Target, an SDR family NAD(P)-dependent oxidoreductase from Paraburkholderia: MSTKVAIVTGASQGIGRSTAIRLARDFPSIVLVARNREKLEETAVEVKHAGAEALVLDVDLSIPDAARNVVDQTLARFGRIDAVLNIAGAVPQIDVLDMTDEQWDSGLALKLHGARRLTVAAWPSLKASSGSVVLMSGNSALFPKAPYAAVGTINAAIVALAKAFSDRGIADGVQVNSVLPGAVMTGRRRGQIRVSPSRLMRT

Starting minibinder: MSEEIIIEIELELESGRRVEVTVIYDPETDSPSVLAIIAPETPRYSDVGVRLLAEFVSDREGLRRRLKEELERELGRRR

All structures and binding changes here were computed by a prediction model, not measured.

## Mutant 1

The binder with Met1His+Ala36Val was a weaker predicted hit than the reference (the best design so far, here the starting one), which was kept. Val36, in the binder's third strand, gained backbone hydrogen bonds to target Ser178 and Leu180, while position 1 remained peripheral. However, the binder shifted, breaking Glu14's salt bridges to target Arg22 and Arg25 and Glu8's contact with target Arg190. These losses may have outweighed the added strand pairing.

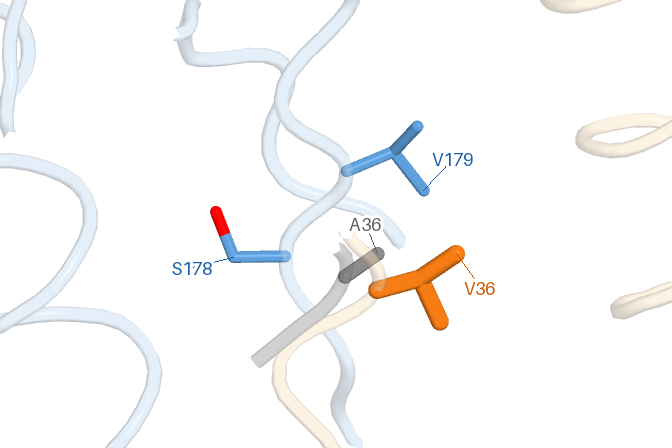
Ala36Val near target Ser178 and Val179, with the old side chain gray, the new one orange and target residues blue. The close-ups each come from a single predicted structure, whose polar contacts are dashed; the text counts only contacts that most of the models share.

## Mutant 2

The predicted effect of Glu8Trp+Asp26Tyr+Leu53Thr+Arg78Trp on binding was a large reduction, and the reference stayed. No reliable complex emerged. Binder Leu53, in the first helix, had rested against target Ile15, Val134 and Val179, a greasy patch that a small polar threonine might fill poorly. Binder Glu8 had met target Arg190, so it was also a suspect; the other positions had made little or no contact.

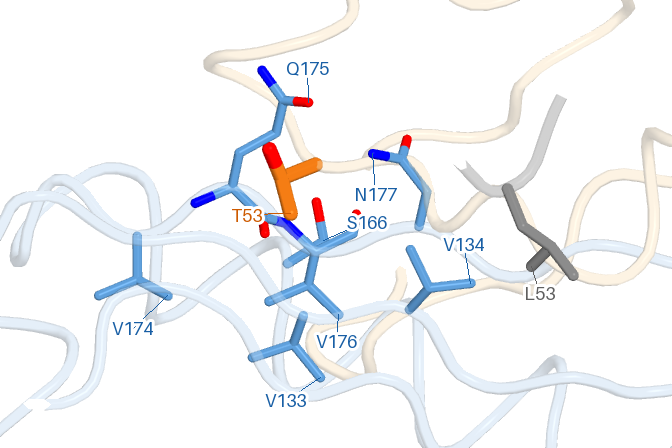
Leu53Thr overlaid on the earlier pose, near target Val134, Val176 and Asn177.

## Mutant 3

Ser2Gln+Val50Tyr reduced predicted binding and was dropped. Binder position 2 stayed off the target. On the first helix, Tyr50 kept valine's contacts with target Ile15 and Ser18 but lost Arg22. The binder moved, perhaps to accommodate the ring, breaking its Glu14 salt bridges and bringing its Glu4 and Arg51 near the like charges of target Asp167 and Arg25.

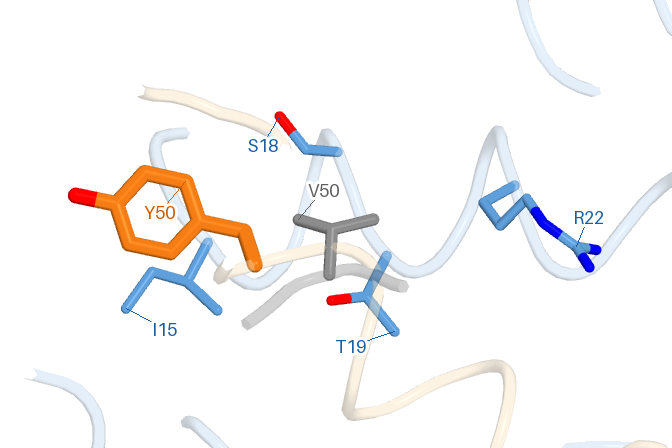
Val50Tyr among target Ile15, Ser18, Thr19 and Arg22.

## Mutant 4

For Ile37Val+Val57Tyr+Arg60Asp+Glu74Trp, predicted affinity was far lower than for the reference, which was retained. The model could not place this binder with any certainty. Its Val57 had nestled among target Leu23, Phe27, Ala83, Leu85 and Ser132, probably too tight a space for tyrosine. Binder Arg60 had hydrogen-bonded to the target backbone at Ser130, Gly131 and Gly173, a role ill suited to a short acid. Binder Ile37 had touched target Met185, and Glu74 had paired with target Arg194, so blame could not be assigned.

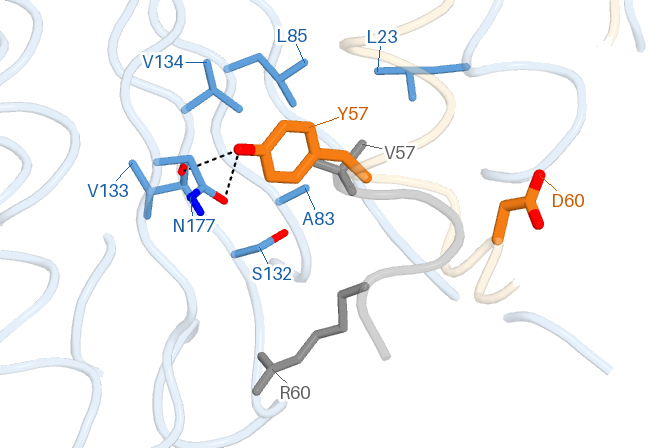
Val57Tyr and Arg60Asp near target Leu23, Ala83, Leu85 and Ser132.

## Mutant 5

With Val34Ile+Val50Leu, the binder was a weaker predicted hit and was set aside. Its strand residue 34 traded a backbone hydrogen bond with target Ser178 for one with Asn177. Binder Leu50 touched target Ser18 and Thr19 but no longer Ile15 or Arg22, and binder Leu35 lost target Leu180. Even modest added bulk seemed to disturb the fit.

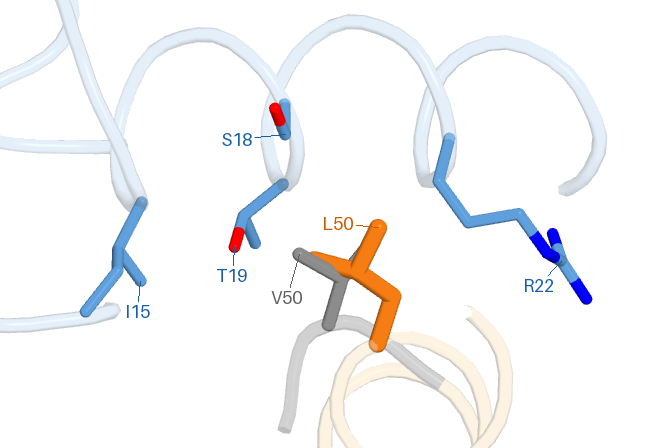
Val50Leu beside target Ile15, Ser18, Thr19 and Arg22.

## Mutant 6

The effect of Met1Ala+Glu14Pro+Val34Ala+Ile37Pro was a steep fall in predicted binding, leaving the reference in place. No dependable pose was found. Proline at binder position 14 removed the charge that had paired with target Arg22 and Arg25. Alanine, a poorer strand former than valine, may have loosened position 34's pairing with target Ser178, and Pro37 altered the loop beside target Met185. These effects were not separated.

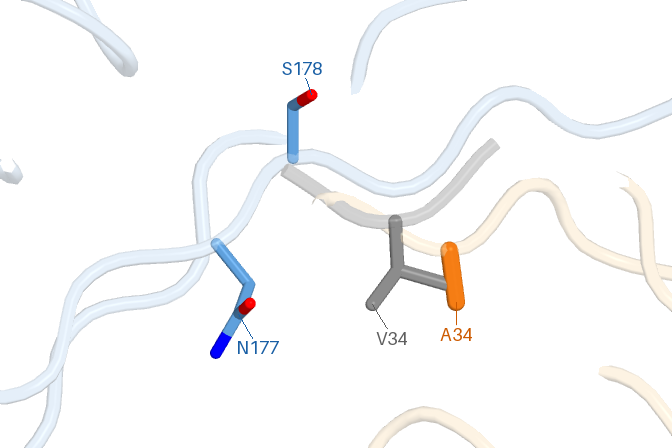
Val34Ala next to target Asn177 and Ser178.

## Mutant 7

Leu35Ile+Ser58Thr left predicted binding about as it was and was not adopted. On the binder's third strand, Ile35 kept target Leu180 but lost Leu142. On its first helix, Thr58 still lay against target Asp26, without serine's hydrogen bond, which suggested that this bond was dispensable.

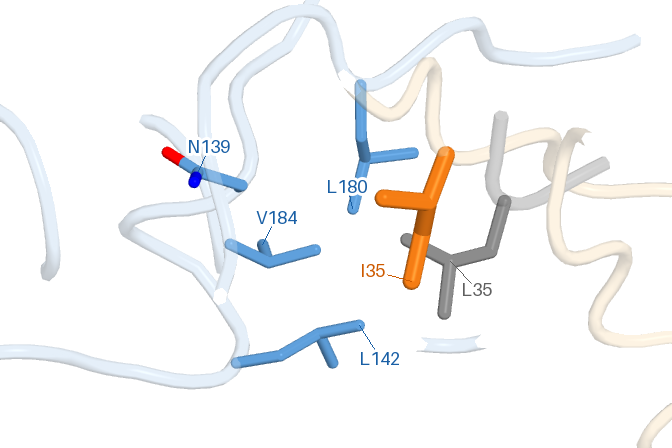
Leu35Ile among target Asn139, Leu142, Leu180 and Val184.

## Mutant 8

Ser31Thr+Ala54Ser had a predicted affinity similar to that of the reference, which stayed. The binder's strand residue 31 lost its hydrogen bond to target Ser166. Its helix residue 54, already against target Arg22, gained a hydrogen bond to it and reached Leu23. Gains and losses may have cancelled.

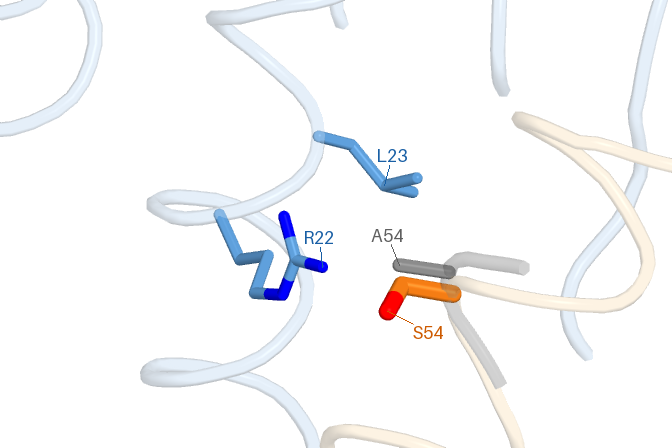
Ala54Ser beside target Arg22 and Leu23.

## Mutant 9

The binder with Gly49Ile+Leu53His was a stronger predicted hit and became the reference. Both substitutions lay in its first helix. Glycine had only grazed target Ile15, whereas Ile49 pressed against Ile15 and Pro181; replacing glycine may also have steadied the helix. Binder His53 gave up target Ile15, kept Val134 and Val179, and added Thr19, Leu85, Ile87 and Met136. Together they appeared to fill this largely hydrophobic surface more completely, though neither was tested alone.

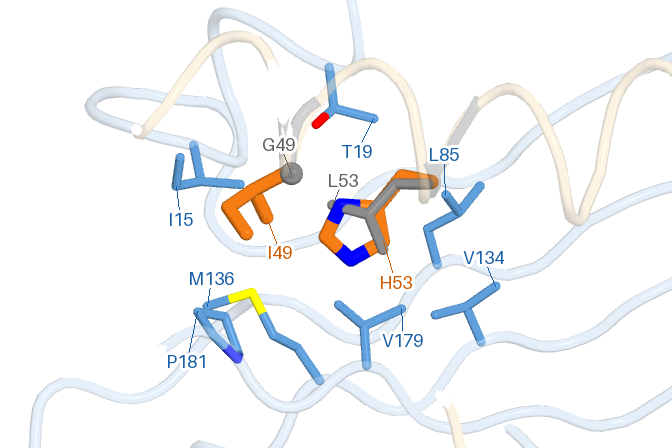
Leu53His and Gly49Ile near target Ile15, Leu85, Val134, Met136, Val179 and Pro181.

## Mutant 10

The predicted effect of Glu8Ala+Ile37Arg, judged against the new reference, was a large reduction, so it was discarded. The binder had no credible placement. Its Glu8 had been only marginally in touch with target Arg190, while its Ile37 had leaned on target Val184 and Met185. A long, positive side chain there, or the loss of an acid near Arg190, might have been responsible.

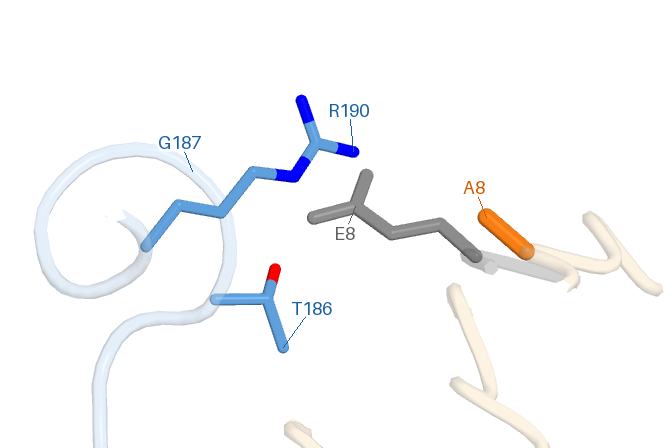
Glu8Ala overlaid on the earlier pose, near target Thr186, Gly187 and Arg190.

## Mutant 11

Glu3Met+Glu41Arg left predicted binding essentially unchanged, and the reference was kept. Binder Glu3 had just brushed target Ser198, and Glu41 had had no lasting partner. Neither replacement engaged the target, consistent with these loop positions being peripheral.

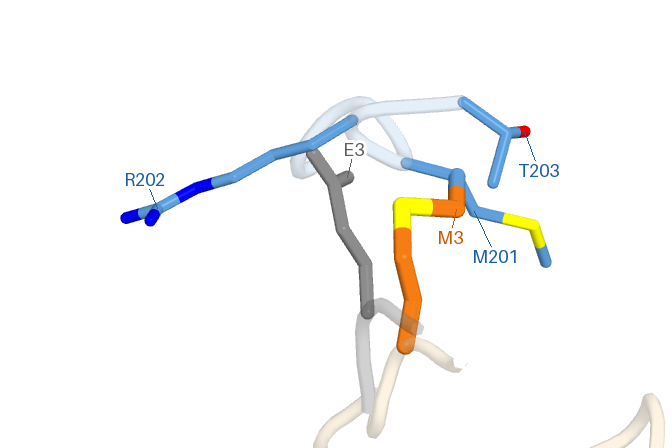
Glu3Met with target Met201, Arg202 and Thr203.

## Mutant 12

For Glu20Gln+Leu35Phe, predicted affinity was far lower, and the mutant was dropped. No trustworthy complex was modelled. Binder Glu20 had hardly reached target Thr186, but Leu35 had fitted among target Asn139, Leu142 and Leu180. Since isoleucine had been tolerated there, the larger, rigid ring was the likelier cause.

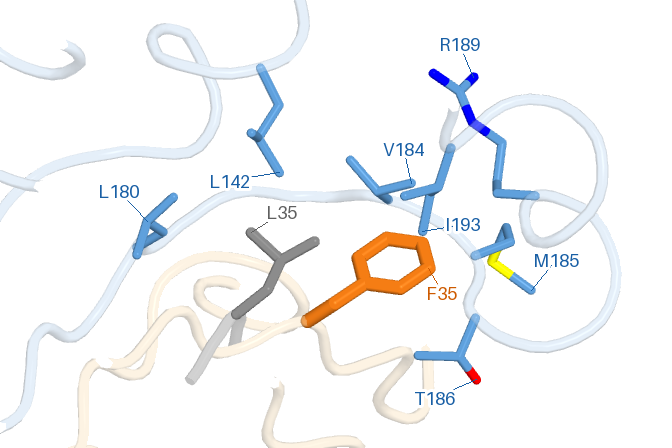
Leu35Phe overlaid on the earlier pose, near target Leu142, Leu180, Val184 and Met185.

## Mutant 13

With Arg51Asn+Ser58Ala, the binder was a stronger predicted hit and took over as the reference. Arg51, on its first helix, had sat close to target Arg22; neutral asparagine made only slight contact and presumably relieved the repulsion. Binder Ala58, a good helix former, stayed against target Asp26 without the hydrogen bond. The pose also shifted, bringing binder Val34 to target Asn177 and Ile37 to target Leu180, so the gain could not be credited to charge alone.

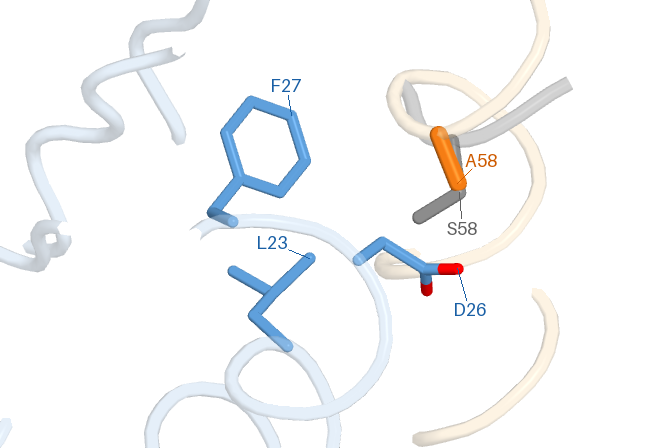
Ser58Ala beside target Leu23, Asp26 and Phe27.

## Mutant 14

The predicted effect of Pro32Ala+Ala36Pro+Ile37Asp+Phe56Ile on binding was an improvement, and all were carried into the reference. Binder Pro32 had scarcely met target Asn177. Alanine, which has the backbone NH that proline lacks, formed backbone hydrogen bonds with Asn177 and Ser178. Binder Pro36 gave up alanine's bonds to target Ser178 and Leu180 and rested on Pro181.

Binder Asp37 traded target Leu142, Leu180 and Arg189 for Met185, and the smaller Ile56 kept target Asn177 but left Val134 and Val179. As the binder shifted, its Thr29 gained a backbone hydrogen bond to target Ser166. Better pairing at the start of the strand plausibly outweighed the losses, but no substitution was isolated.

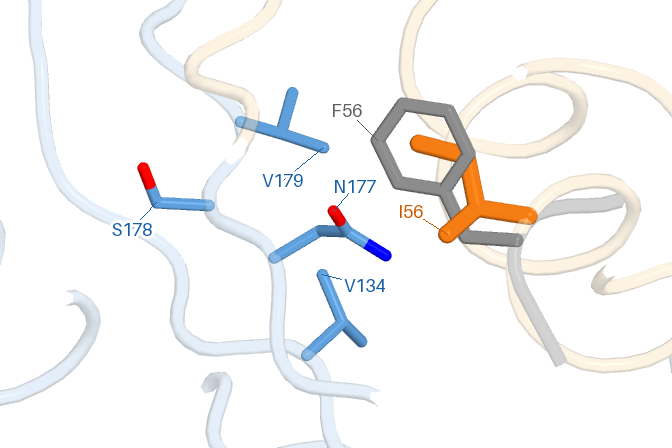
Phe56Ile near target Val134, Asn177, Ser178 and Val179.

## Mutant 15

Ser33Val+Ser46Ile sharply reduced predicted binding and was not kept. The model settled on no convincing pose. Binder Ser33, in the pairing strand, had hydrogen-bonded to target Ser178, which valine's side chain could not do. Binder Ser46 had only skimmed target Ile15, though isoleucine might have crowded it.

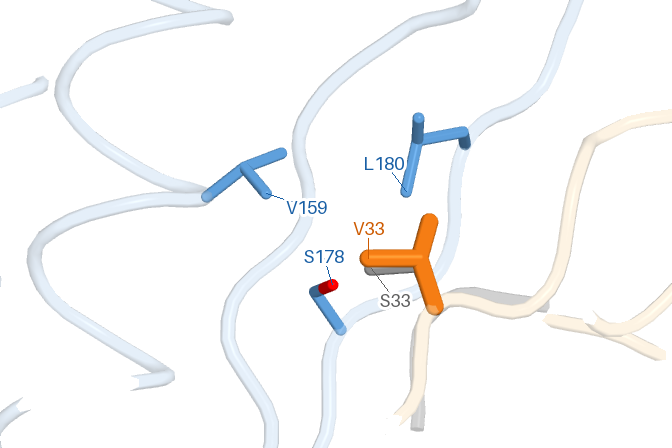
Ser33Val overlaid on the earlier pose, near target Val159, Ser178 and Leu180.

## Mutant 16

Thr29Ser+Ala39Asp had a predicted affinity similar to that of the reference, which remained. The binder's loop residue 29 kept its bonds to target Ser166 and Asp167, probably because they ran through the backbone. Binder position 39 lost only a glancing contact with target Val184.

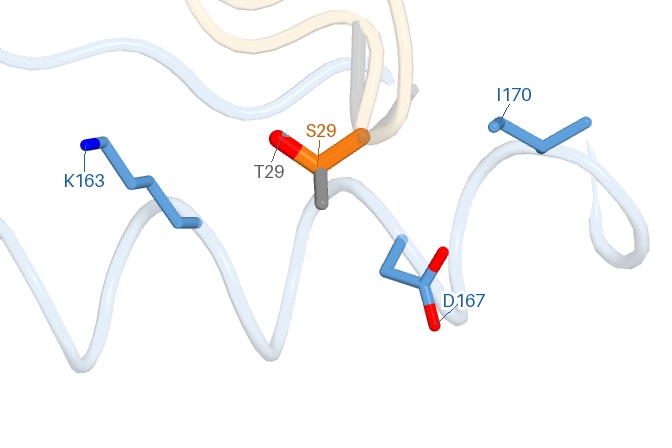
Thr29Ser near target Lys163, Asp167 and Ile170.

## Mutant 17

The binder with Leu35Asp+Ile49Gly+His53Leu+Arg64Glu was a far weaker predicted hit and was not adopted. It could not be reliably positioned. Besides undoing mutant 9, it put a charge at binder position 35, where leucine had met the hydrophobic target residues Leu142, Leu180 and Met185. It also reversed the charge of binder Arg64, which had lain against target Gln175 and hydrogen-bonded to Asn177. Any of these could have contributed.

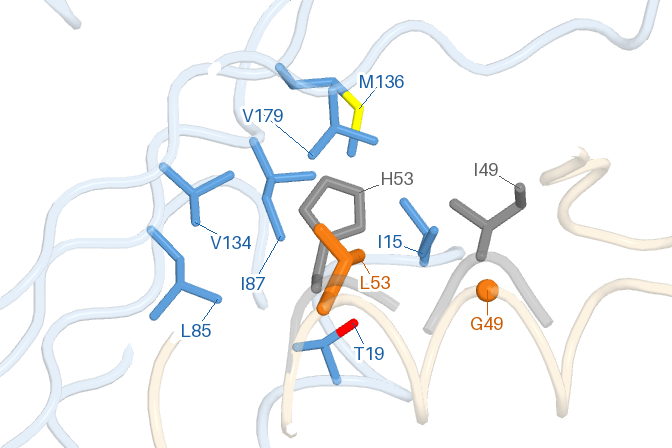
His53Leu and Ile49Gly near target Ile15, Leu85, Ile87, Val134, Met136 and Val179.

## Final design

The best design was mutant 14, which included the substitutions of mutants 9 and 13. It had a confidently modelled interface and far better predicted binding than the start.

Final sequence: MSEEIIIEIELELESGRRVEVTVIYDPETDSASVLPDIAPETPRYSDVIVNLHAEIVADREGLRRRLKEELERELGRRR

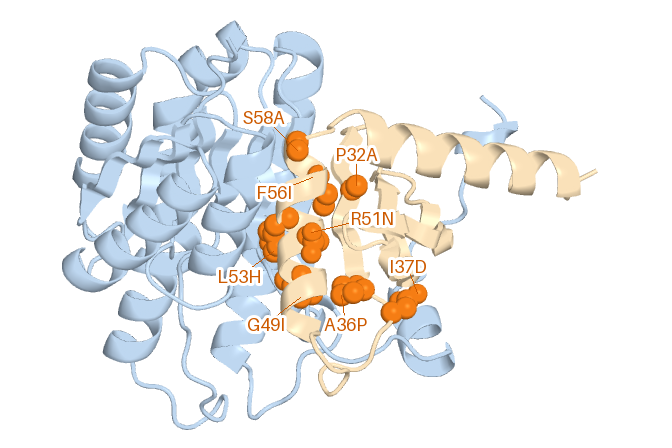
The whole final complex, with the target pale blue, the binder pale orange and side chains that differ from the start as orange spheres.

## What the predictions favored

The predictions favored a binder strand paired with target Asn177 to Leu180, with a free backbone NH at binder position 32, serine at 33, valine at 34 and a medium aliphatic side chain at 35. Alongside it, they favored a helix covering the hydrophobic surface around target Ile15, Leu85, Val134 and Val179, using binder Ile49 and His53 with compact valines at 50 and 57.

At the polar edges, the favored binder had acids at 4, 8 and 14 facing target Lys163, Arg190 and the Arg22/Arg25 pair. It had a neutral residue at 51, and arginines at 60 and 64 reaching the target around Gly173 to Asn177. Binder positions 3, 29, 39, 41 and 58 tolerated the changes tried.

The predictions argued against aromatic rings at binder positions 35, 50 and 57, a charge at 35, positive charge beside target Arg22, and loss of the Ser33 hydroxyl. Every mutant combined substitutions, so these preferences remained inferences.